# Reshaping a nanobody's interface with a GFA family protein

The target is a GFA family protein from Pseudomonadota.

Target sequence: MEQAMNAIEGGCACGAVRYRSNSAPVFSLHCHCRQCQRISGTGHASLFGLPAASVVMTGDLKLHQLIADSGNRVSAGFCPQCGNPVMKRSSGHPDLLFLHAATLDDPAQFKADRVVWSASRPPWDHIDPDLPCD

Starting nanobody, numbered sequentially along the chain: QVQLQESGGGLVQAGGSLRLSCAASGSSIKIYPLGWYRQAPGKLRELVAAINVDGETYYADSVKGRFTISRDNAKNTVYLQMNSLKAEDTAVYYCNAVSLGSKGDRDYWGQGTQVTVSS

The predicted pose of the binder on its target:
């Protein structure tokens, strides 16, 4: 079966941080956890994962470290020039780079497979009700 | 909950083949991205192959062209066909279903199956 050939490209709002990969996403999802809400500035984060080895990233990210309920260390990366959240890493998945879908050059490349932390969804945040959720 | 159990590991000569299976129970794997990881003694666990819910695949460079991941949602099973095996493929292989964002950010992992490639 042939692999997807379209490159995934994106970056922060000011252009100082850029990324590129030739890999298809390993996962794509909407997350309603409170941390994702605060980081994204709306009722969820839309995230996709790429194998970290497949990603070429340029520019400087600043990292904010935190501990998830699981005990995993999470590094949330943002552009220090414009503030845009770009990526995160989790110690539970050191092989994956999680990227915010809103940083894609072509946002239509993002297609969520499911919704997680759905019990935390605020009433004003409407997402496709047909997506599988937890 | 998804519970995962690997099988199909064993001792094999270099150049040989093995097919690993990972049977899931508890819930359907249909909505989960799936992967195979491996860990050799003294090394970090590494992603070997992944398959998303749409069937698109990823392979680590060290196995590309030799390994094939596939999923059978009807049988609730994920497979790793390993051909042209080399000594450096020796490791414990784990299957994984990517949960991400379930409470505690925990994925589902199998217990692992040993693959040993002899010269």
């Amino acid at each position: 079966m042939e692999q997807a050939m379209n490159a995934i490209e994106g970056g922060c709002a000011c252009g100082a941080v850029r990324y590129r990969s030739n890999s298809a996403p390993v996962f794509s999802l909407h997350c309603h956890c409170r941390q994702c809400q605060r980081i994204s500035g709306t009722g969820h984060a839309s995230l996709f994962g790429l194998p970290a080895a497949s990603v070429v990233m340029t520019g400087d990210l600043k990292l904010h470290q935190l501990i998830a309920d699981s005990g995993n260390r999470v590094s949330a990366g943002f552009c220090p020039q414009c503030g845009n959240p770009v990526m995160k890493r989790s110690s539970g998945h050191p092989d994956l780079l999680f990227l915010h879908a809103a940083t894609l050059d072509d946002p239509a490349q993002f297609k969520a497979d499911r919704v997680v932390w759905s019990a935390s969804r605020p009433p004003w945040d409407h997402i496709d009700p047909d997506l599988p959720c937890d | 909950q998804v519970q995962l159990q690997e099988s199909g590991g064993g001792l094999v000569q270099a150049g040989g083949s093995l097919r690993l299976s990972c049977a899931a129970s508890g819930s359907s794997i249909k909505i989960y991205p799936l992967g195979w990881y491996r860990q050799a003694p003294g090394k970090l666990r590494e992603l070997v192959a992944a398959i998303n819910v749409d069937g698109e695949t990823y392979y680590a460079d060290s196995v590309k062209g030799r390994f094939t991941i596939s999923r059978d949602n009807a049988k609730n099973t994920v497979y790793l066909q390993m051909n042209s095996l080399k000594a450096e493929d020796t490791a414990v292989y784990y299957c994984n279903a990517v949960s991400l964002g379930s409470k505690g950010d925990r994925d589902y992992w199998g217990q692992g199956t040993q693959v040993t490639v002899s010269s």

Every structure and binding outcome here comes from prediction rather than experiment.

## Contacts across the three CDRs

The first variant makes the substitution Ala50Ile in the binder's CDR2, where alanine rests against target Val26. The result is a large predicted loss against the starting design, our initial baseline. No reliable binding arrangement emerges. Isoleucine suits a hydrophobic partner, but there may be room here only for something as small as a methyl group.

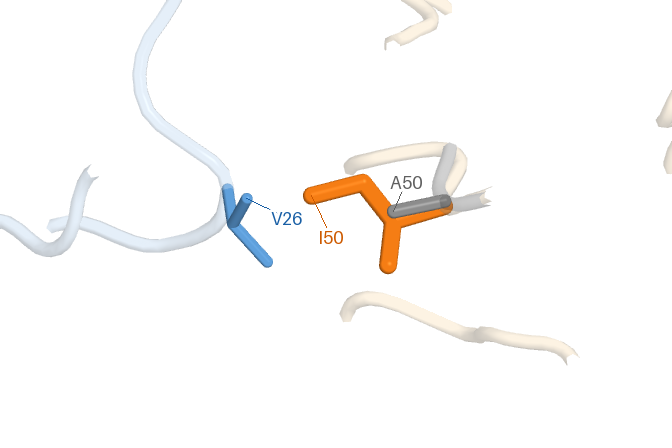
Ala50Ile on the baseline pose near target Val26, with the old side chain gray, the new one orange and target residues blue. Each close-up shows one of several predicted models, with close polar atoms joined by dashes; a bond that most other predictions lack is treated as absent in the text.

Gly104Leu changes a CDR3 residue that only grazes target Ser70. Predicted affinity falls sharply, and the binder has no dependable placement. Glycine allows backbone turns that other residues resist, so it may matter even with little direct contact.

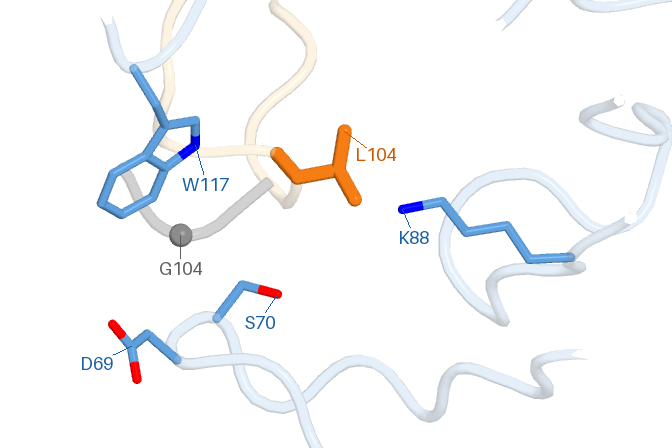
Gly104Leu on the baseline pose, near target Asp69, Ser70, Lys88 and Trp117.

The next variant combines Ile31Trp in CDR1 with Tyr58Arg in CDR2. The original side chains lie against target Pro132 and Pro51, respectively. This design is expected to be a much weaker binder, and its position on the target is uncertain. Tryptophan could crowd one proline, or arginine could be a poor partner for the other; the pair cannot tell us which.

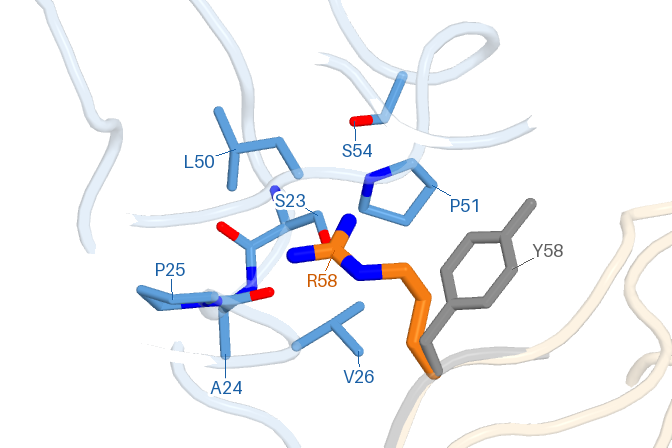
Tyr58Arg on the baseline pose, near target Ala24, Val26, Leu50 and Pro51.

Val53Ile adds one carbon to a CDR2 side chain that meets target Asp113. The variant is predicted to bind far worse, with no trustworthy complex to inspect. The fit may be tight, though the known contact does not explain so large an effect.

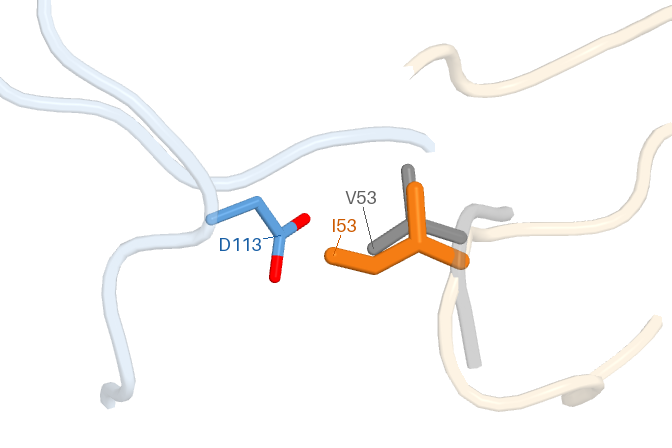
Val53Ile beside target Asp113.

Ser102Asp and Lys103Asp together make CDR3 more acidic. Both original residues brush target Trp117, and Ser102 also skims Asp134. The pair brings a predicted gain and becomes the baseline.

Binder Asp103 now hydrogen bonds to target Ser70 and Asn72, while Asp102 stays in faint contact with Trp117. Binder Leu100 trades target Phe27 for Arg114, binder Pro33 leaves target Val26, and binder Asp54 no longer sits close to the like-charged target Asp113. A carboxylate is a good acceptor for serine and asparagine side chains, which makes Asp103 a plausible contributor, but neither substitution is tested alone.

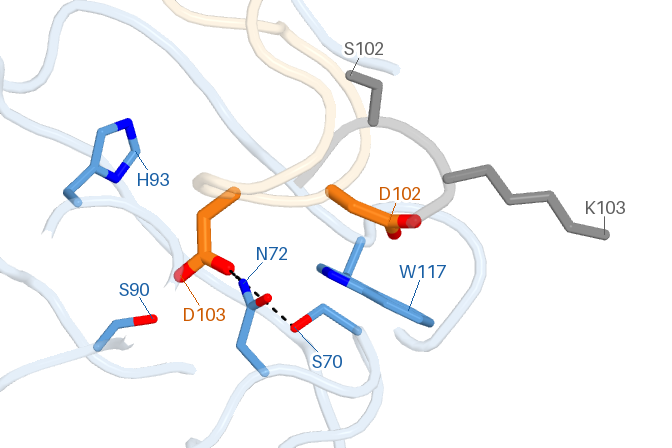
Ser102Asp and Lys103Asp, with the old binder laid onto the new pose, near target Ser70, Asn72 and Trp117.

## Around target Arg114 and the Ser70 and His93 loops

In this baseline, binder Ile31 touches target Pro132 and forms a backbone hydrogen bond to Arg114. With Ile31Met, predicted affinity falls. Methionine still reaches Pro132, but the hydrogen bond is gone. Branched isoleucine may position CDR1 better than a longer, more flexible side chain.

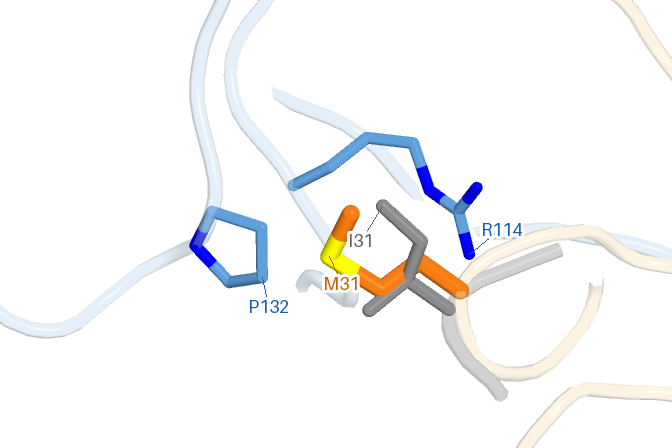
Ile31Met with target Arg114 and Pro132.

Leu100Gln makes a CDR3 side chain polar where it has been nestling against target Arg114 and Pro132. This variant underperforms in silico. The binder shifts, and Gln100 meets target Val116 and hydrogen bonds to Trp117. Binder Tyr32 also reaches target Arg114, and binder Asp102 forms a salt bridge with target Lys88. These additions apparently fail to replace leucine's nonpolar fit against the proline ring and the arginine's hydrocarbon stem.

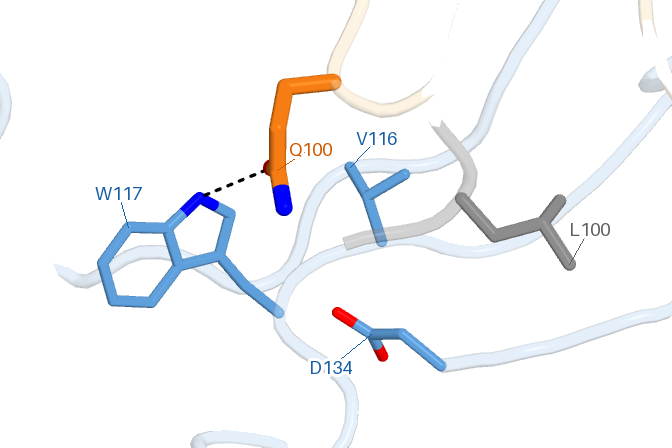
Leu100Gln, with the old binder laid onto the new pose, near target Val116, Trp117 and Asp134.

Gly104Pro stiffens CDR3 at a point that now lightly touches target Asn72, Gly92 and His93. The outcome is a predicted loss. Proline sits against Gly92 and His93, but the binder moves: its Asp107 loses a hydrogen bond to target His93, its Tyr37 leaves target Asp95, and its Leu100 exchanges target Arg114 for Val116. Binder Asp54 also returns close to target Asp113. Taken with the leucine variant, this suggests that position 104 needs glycine's small size or backbone freedom.

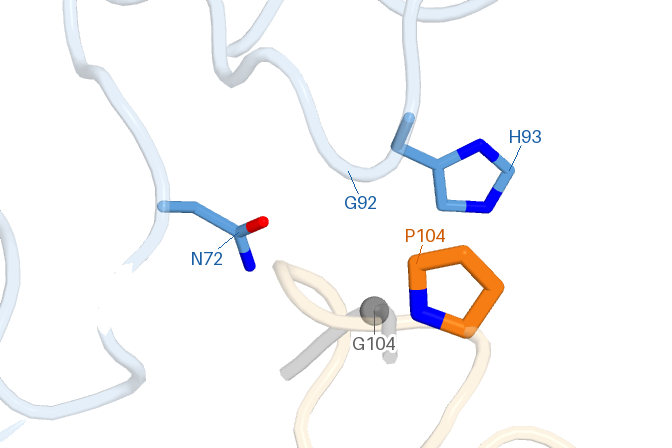
Gly104Pro with target Asn72, Gly92 and His93.

Pro33Lys in CDR1 is next paired with Ser99Glu in CDR3. Proline contacts target Phe27 and Arg114, and serine makes a backbone hydrogen bond to that arginine. The design is predicted to bind much worse and finds no convincing placement. Lysine could be repelled by Arg114, or glutamate could disturb the backbone contact, but their effects are entangled here.

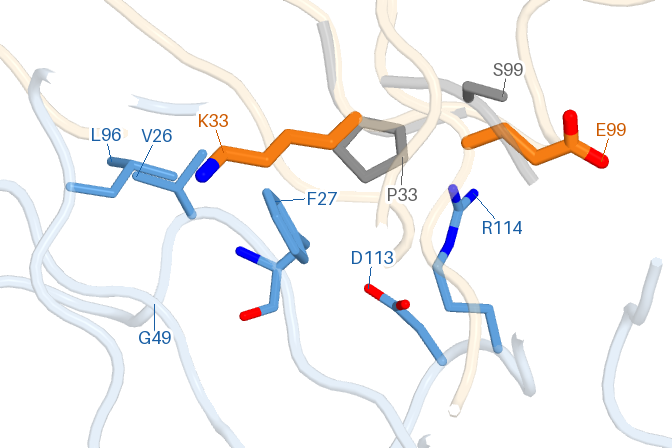
Pro33Lys and Ser99Glu on the baseline pose, near target Val26, Phe27, Asp113 and Arg114.

Tyr58Leu and Asp103Asn alter the binder's contact with target Pro51 and its hydrogen bonds to target Ser70 and Asn72, respectively. Predicted affinity drops steeply, and the complex cannot be modelled reliably. Leucine lacks a flat ring to lay against proline, and asparagine lacks aspartate's charge. Either change could be responsible.

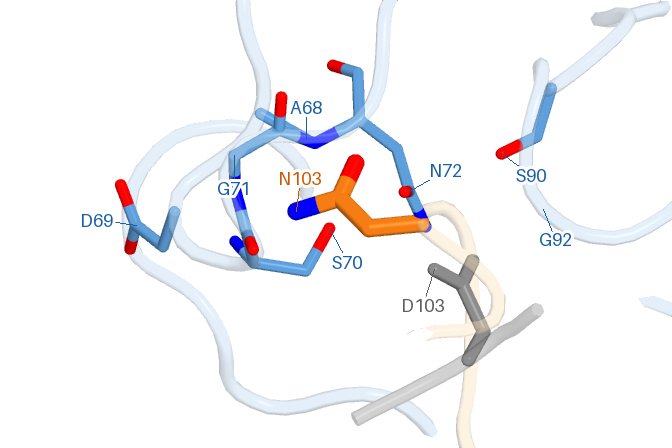
Asp103Asn on the baseline pose, near target Ser70, Asn72, Ser90 and Gly92.

## The Lys111 loop and the surrounding contacts

Asp54Gly and Asp107Met replace acidic residues in CDR2 and CDR3. In the baseline, Asp54 forms a salt bridge with target Lys111, and Asp107 hydrogen bonds to target His93. A large predicted loss follows, with the binding arrangement unresolved. Neither new side chain can reproduce the old polar interaction, although the cost of each is unknown.

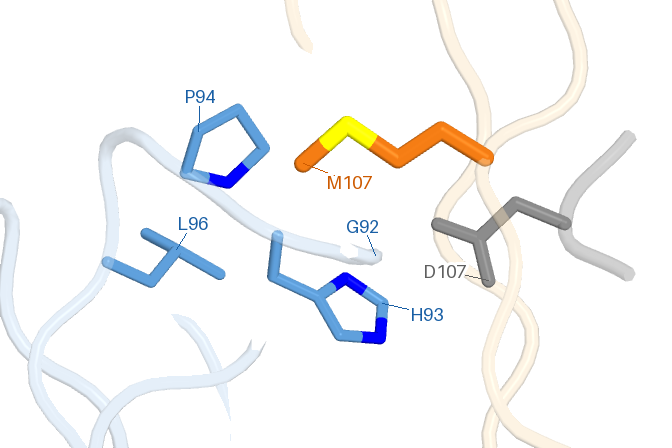
Asp107Met near target Gly92, His93, Pro94 and Leu96.

Asp54Tyr, on its own, puts an aromatic ring in place of the salt bridge to target Lys111. It outperforms the baseline in silico and is carried forward. Tyr54 lies against target Lys111 and Asp113 and hydrogen bonds to the backbone of Ala112. This loop carries both charges, so a neutral side chain with a broad face and a hydroxyl may suit it better than an acid that is attracted to one and repelled by the other.

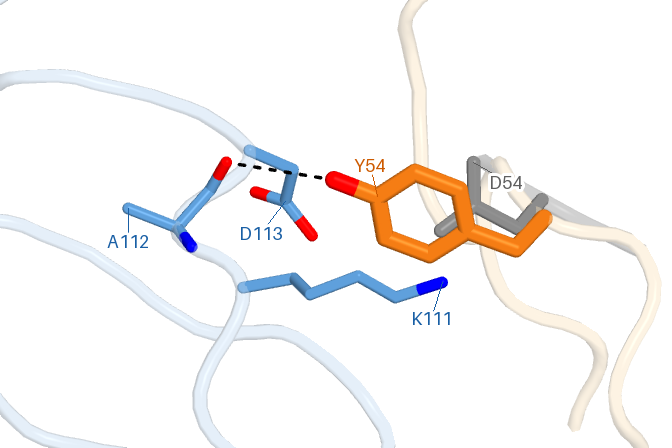
Asp54Tyr with target Lys111, Ala112 and Asp113.

Pro33Lys now returns as a single substitution, again replacing the binder's contact with target Phe27 and Arg114. The variant is expected to be a far weaker binder. It adopts a different pose, in which Lys33 has no consistent partner. A long, positive side chain probably fits poorly between an aromatic ring and an arginine. This substitution could therefore account for the earlier paired loss, leaving the effect of Ser99Glu open.

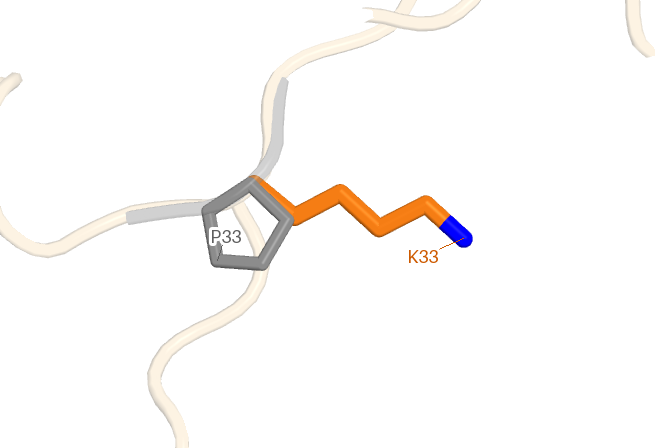
Pro33Lys, with the old binder laid onto the new pose and no target residue near enough to draw.

Glu56Tyr in CDR2 comes with Asp105Ser in CDR3. The glutamate rests on target Ala24, while the aspartate only skims target Asn72 and Gly92. Together the substitutions give a large predicted loss.

Tyr56 keeps the Ala24 contact, and Ser105 grazes target Ser70 and Asn72. Some contacts appear elsewhere, including binder Pro33 with target Val26. However, binder Tyr54 loses its hold on target Ala112 and Asp113, and binder Leu100 loses target Arg114 while gaining Asp134. The damage may thus arise away from the changed positions, and it cannot be assigned to either one.

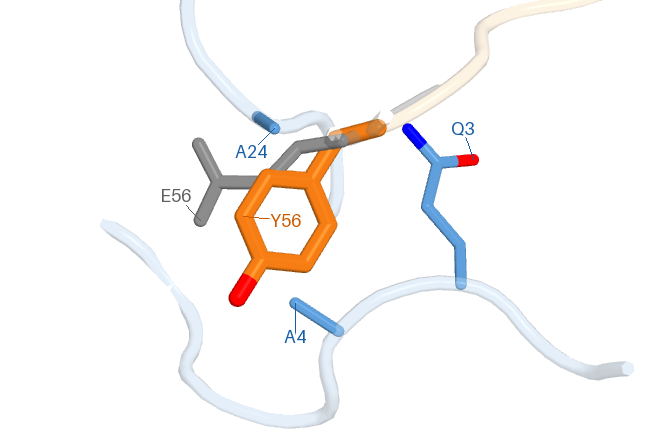
Glu56Tyr near target Gln3, Ala4 and Ala24.

Tyr54Leu and Leu100Ile change the binder residues that engage target Lys111 through Asp113 and target Arg114 and Pro132, respectively. Predicted affinity falls a long way, and no credible pose is found. Leucine has neither tyrosine's ring nor its hydroxyl, while isoleucine moves the branch closer to the backbone. Either could spoil the fit.

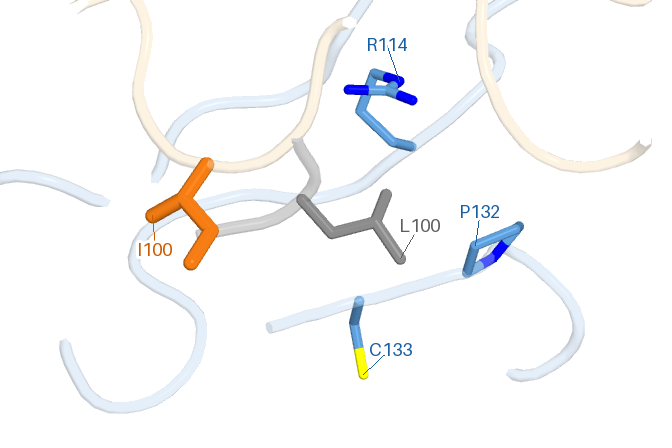
Leu100Ile on the baseline pose, near target Arg114, Pro132 and Cys133.

Tyr54Pro replaces the side chain that spans target Lys111 and Asp113 and bonds to Ala112. The variant is predicted to bind worse. Proline makes only glancing contact with Asp113, and the binder shifts so that its Leu100 leaves target Arg114 and Pro132 while its Tyr32 meets Arg114. This suggests that tyrosine offers more than the removal of a negative charge: its reach and hydrogen bonding probably help too.

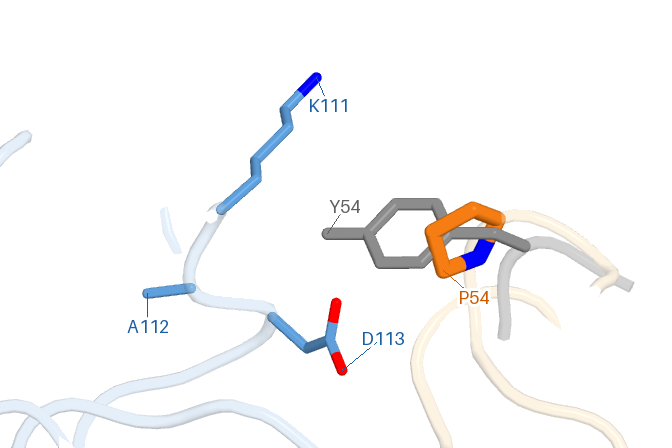
Tyr54Pro with target Lys111, Ala112 and Asp113.

## The whole interface

The best design carries Asp54Tyr, Ser102Asp and Lys103Asp. It is predicted to bind far better than the starting nanobody, although confidence in its modelled interface is only moderate.

Final sequence: QVQLQESGGGLVQAGGSLRLSCAASGSSIKIYPLGWYRQAPGKLRELVAAINVYGETYYADSVKGRFTISRDNAKNTVYLQMNSLKAEDTAVYYCNAVSLGDDGDRDYWGQGTQVTVSS

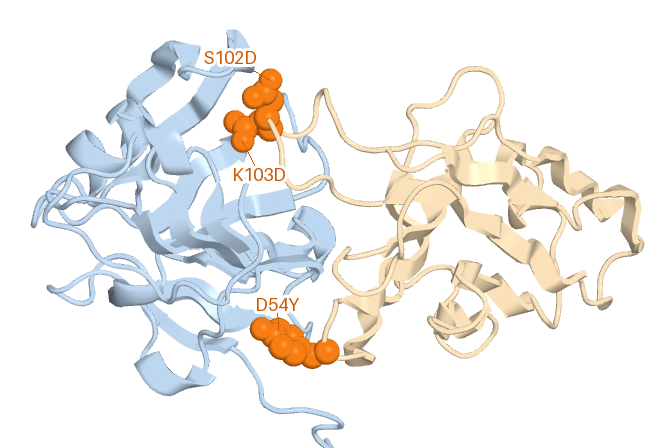
The final complex, with the target pale blue, the binder pale orange and the side chains that differ from the start as orange spheres.

Against target Lys111 through Asp113, the predictions favor tyrosine at binder position 54, with valine beside it at 53. Around target Phe27, Arg114 and Pro132, they favor nonpolar residues of particular shapes: binder Ile31, Pro33 and Leu100, supported by backbone hydrogen bonds from positions 31 and 99 to Arg114. Target Val26 appears to want a small partner such as binder Ala50.

In CDR3, the predictions favor the Asp102 and Asp103 pair, with Asp103 bonding to target Ser70 and Asn72, and glycine at 104. Binder Tyr58 against target Pro51 and binder Asp107 against target His93 are reasonable to keep, though each was changed only alongside another residue. The models argue against extra bulk at binder positions 50 and 53, methionine at 31, lysine at 33, glutamine at 100, leucine or proline at 104, and proline at 54.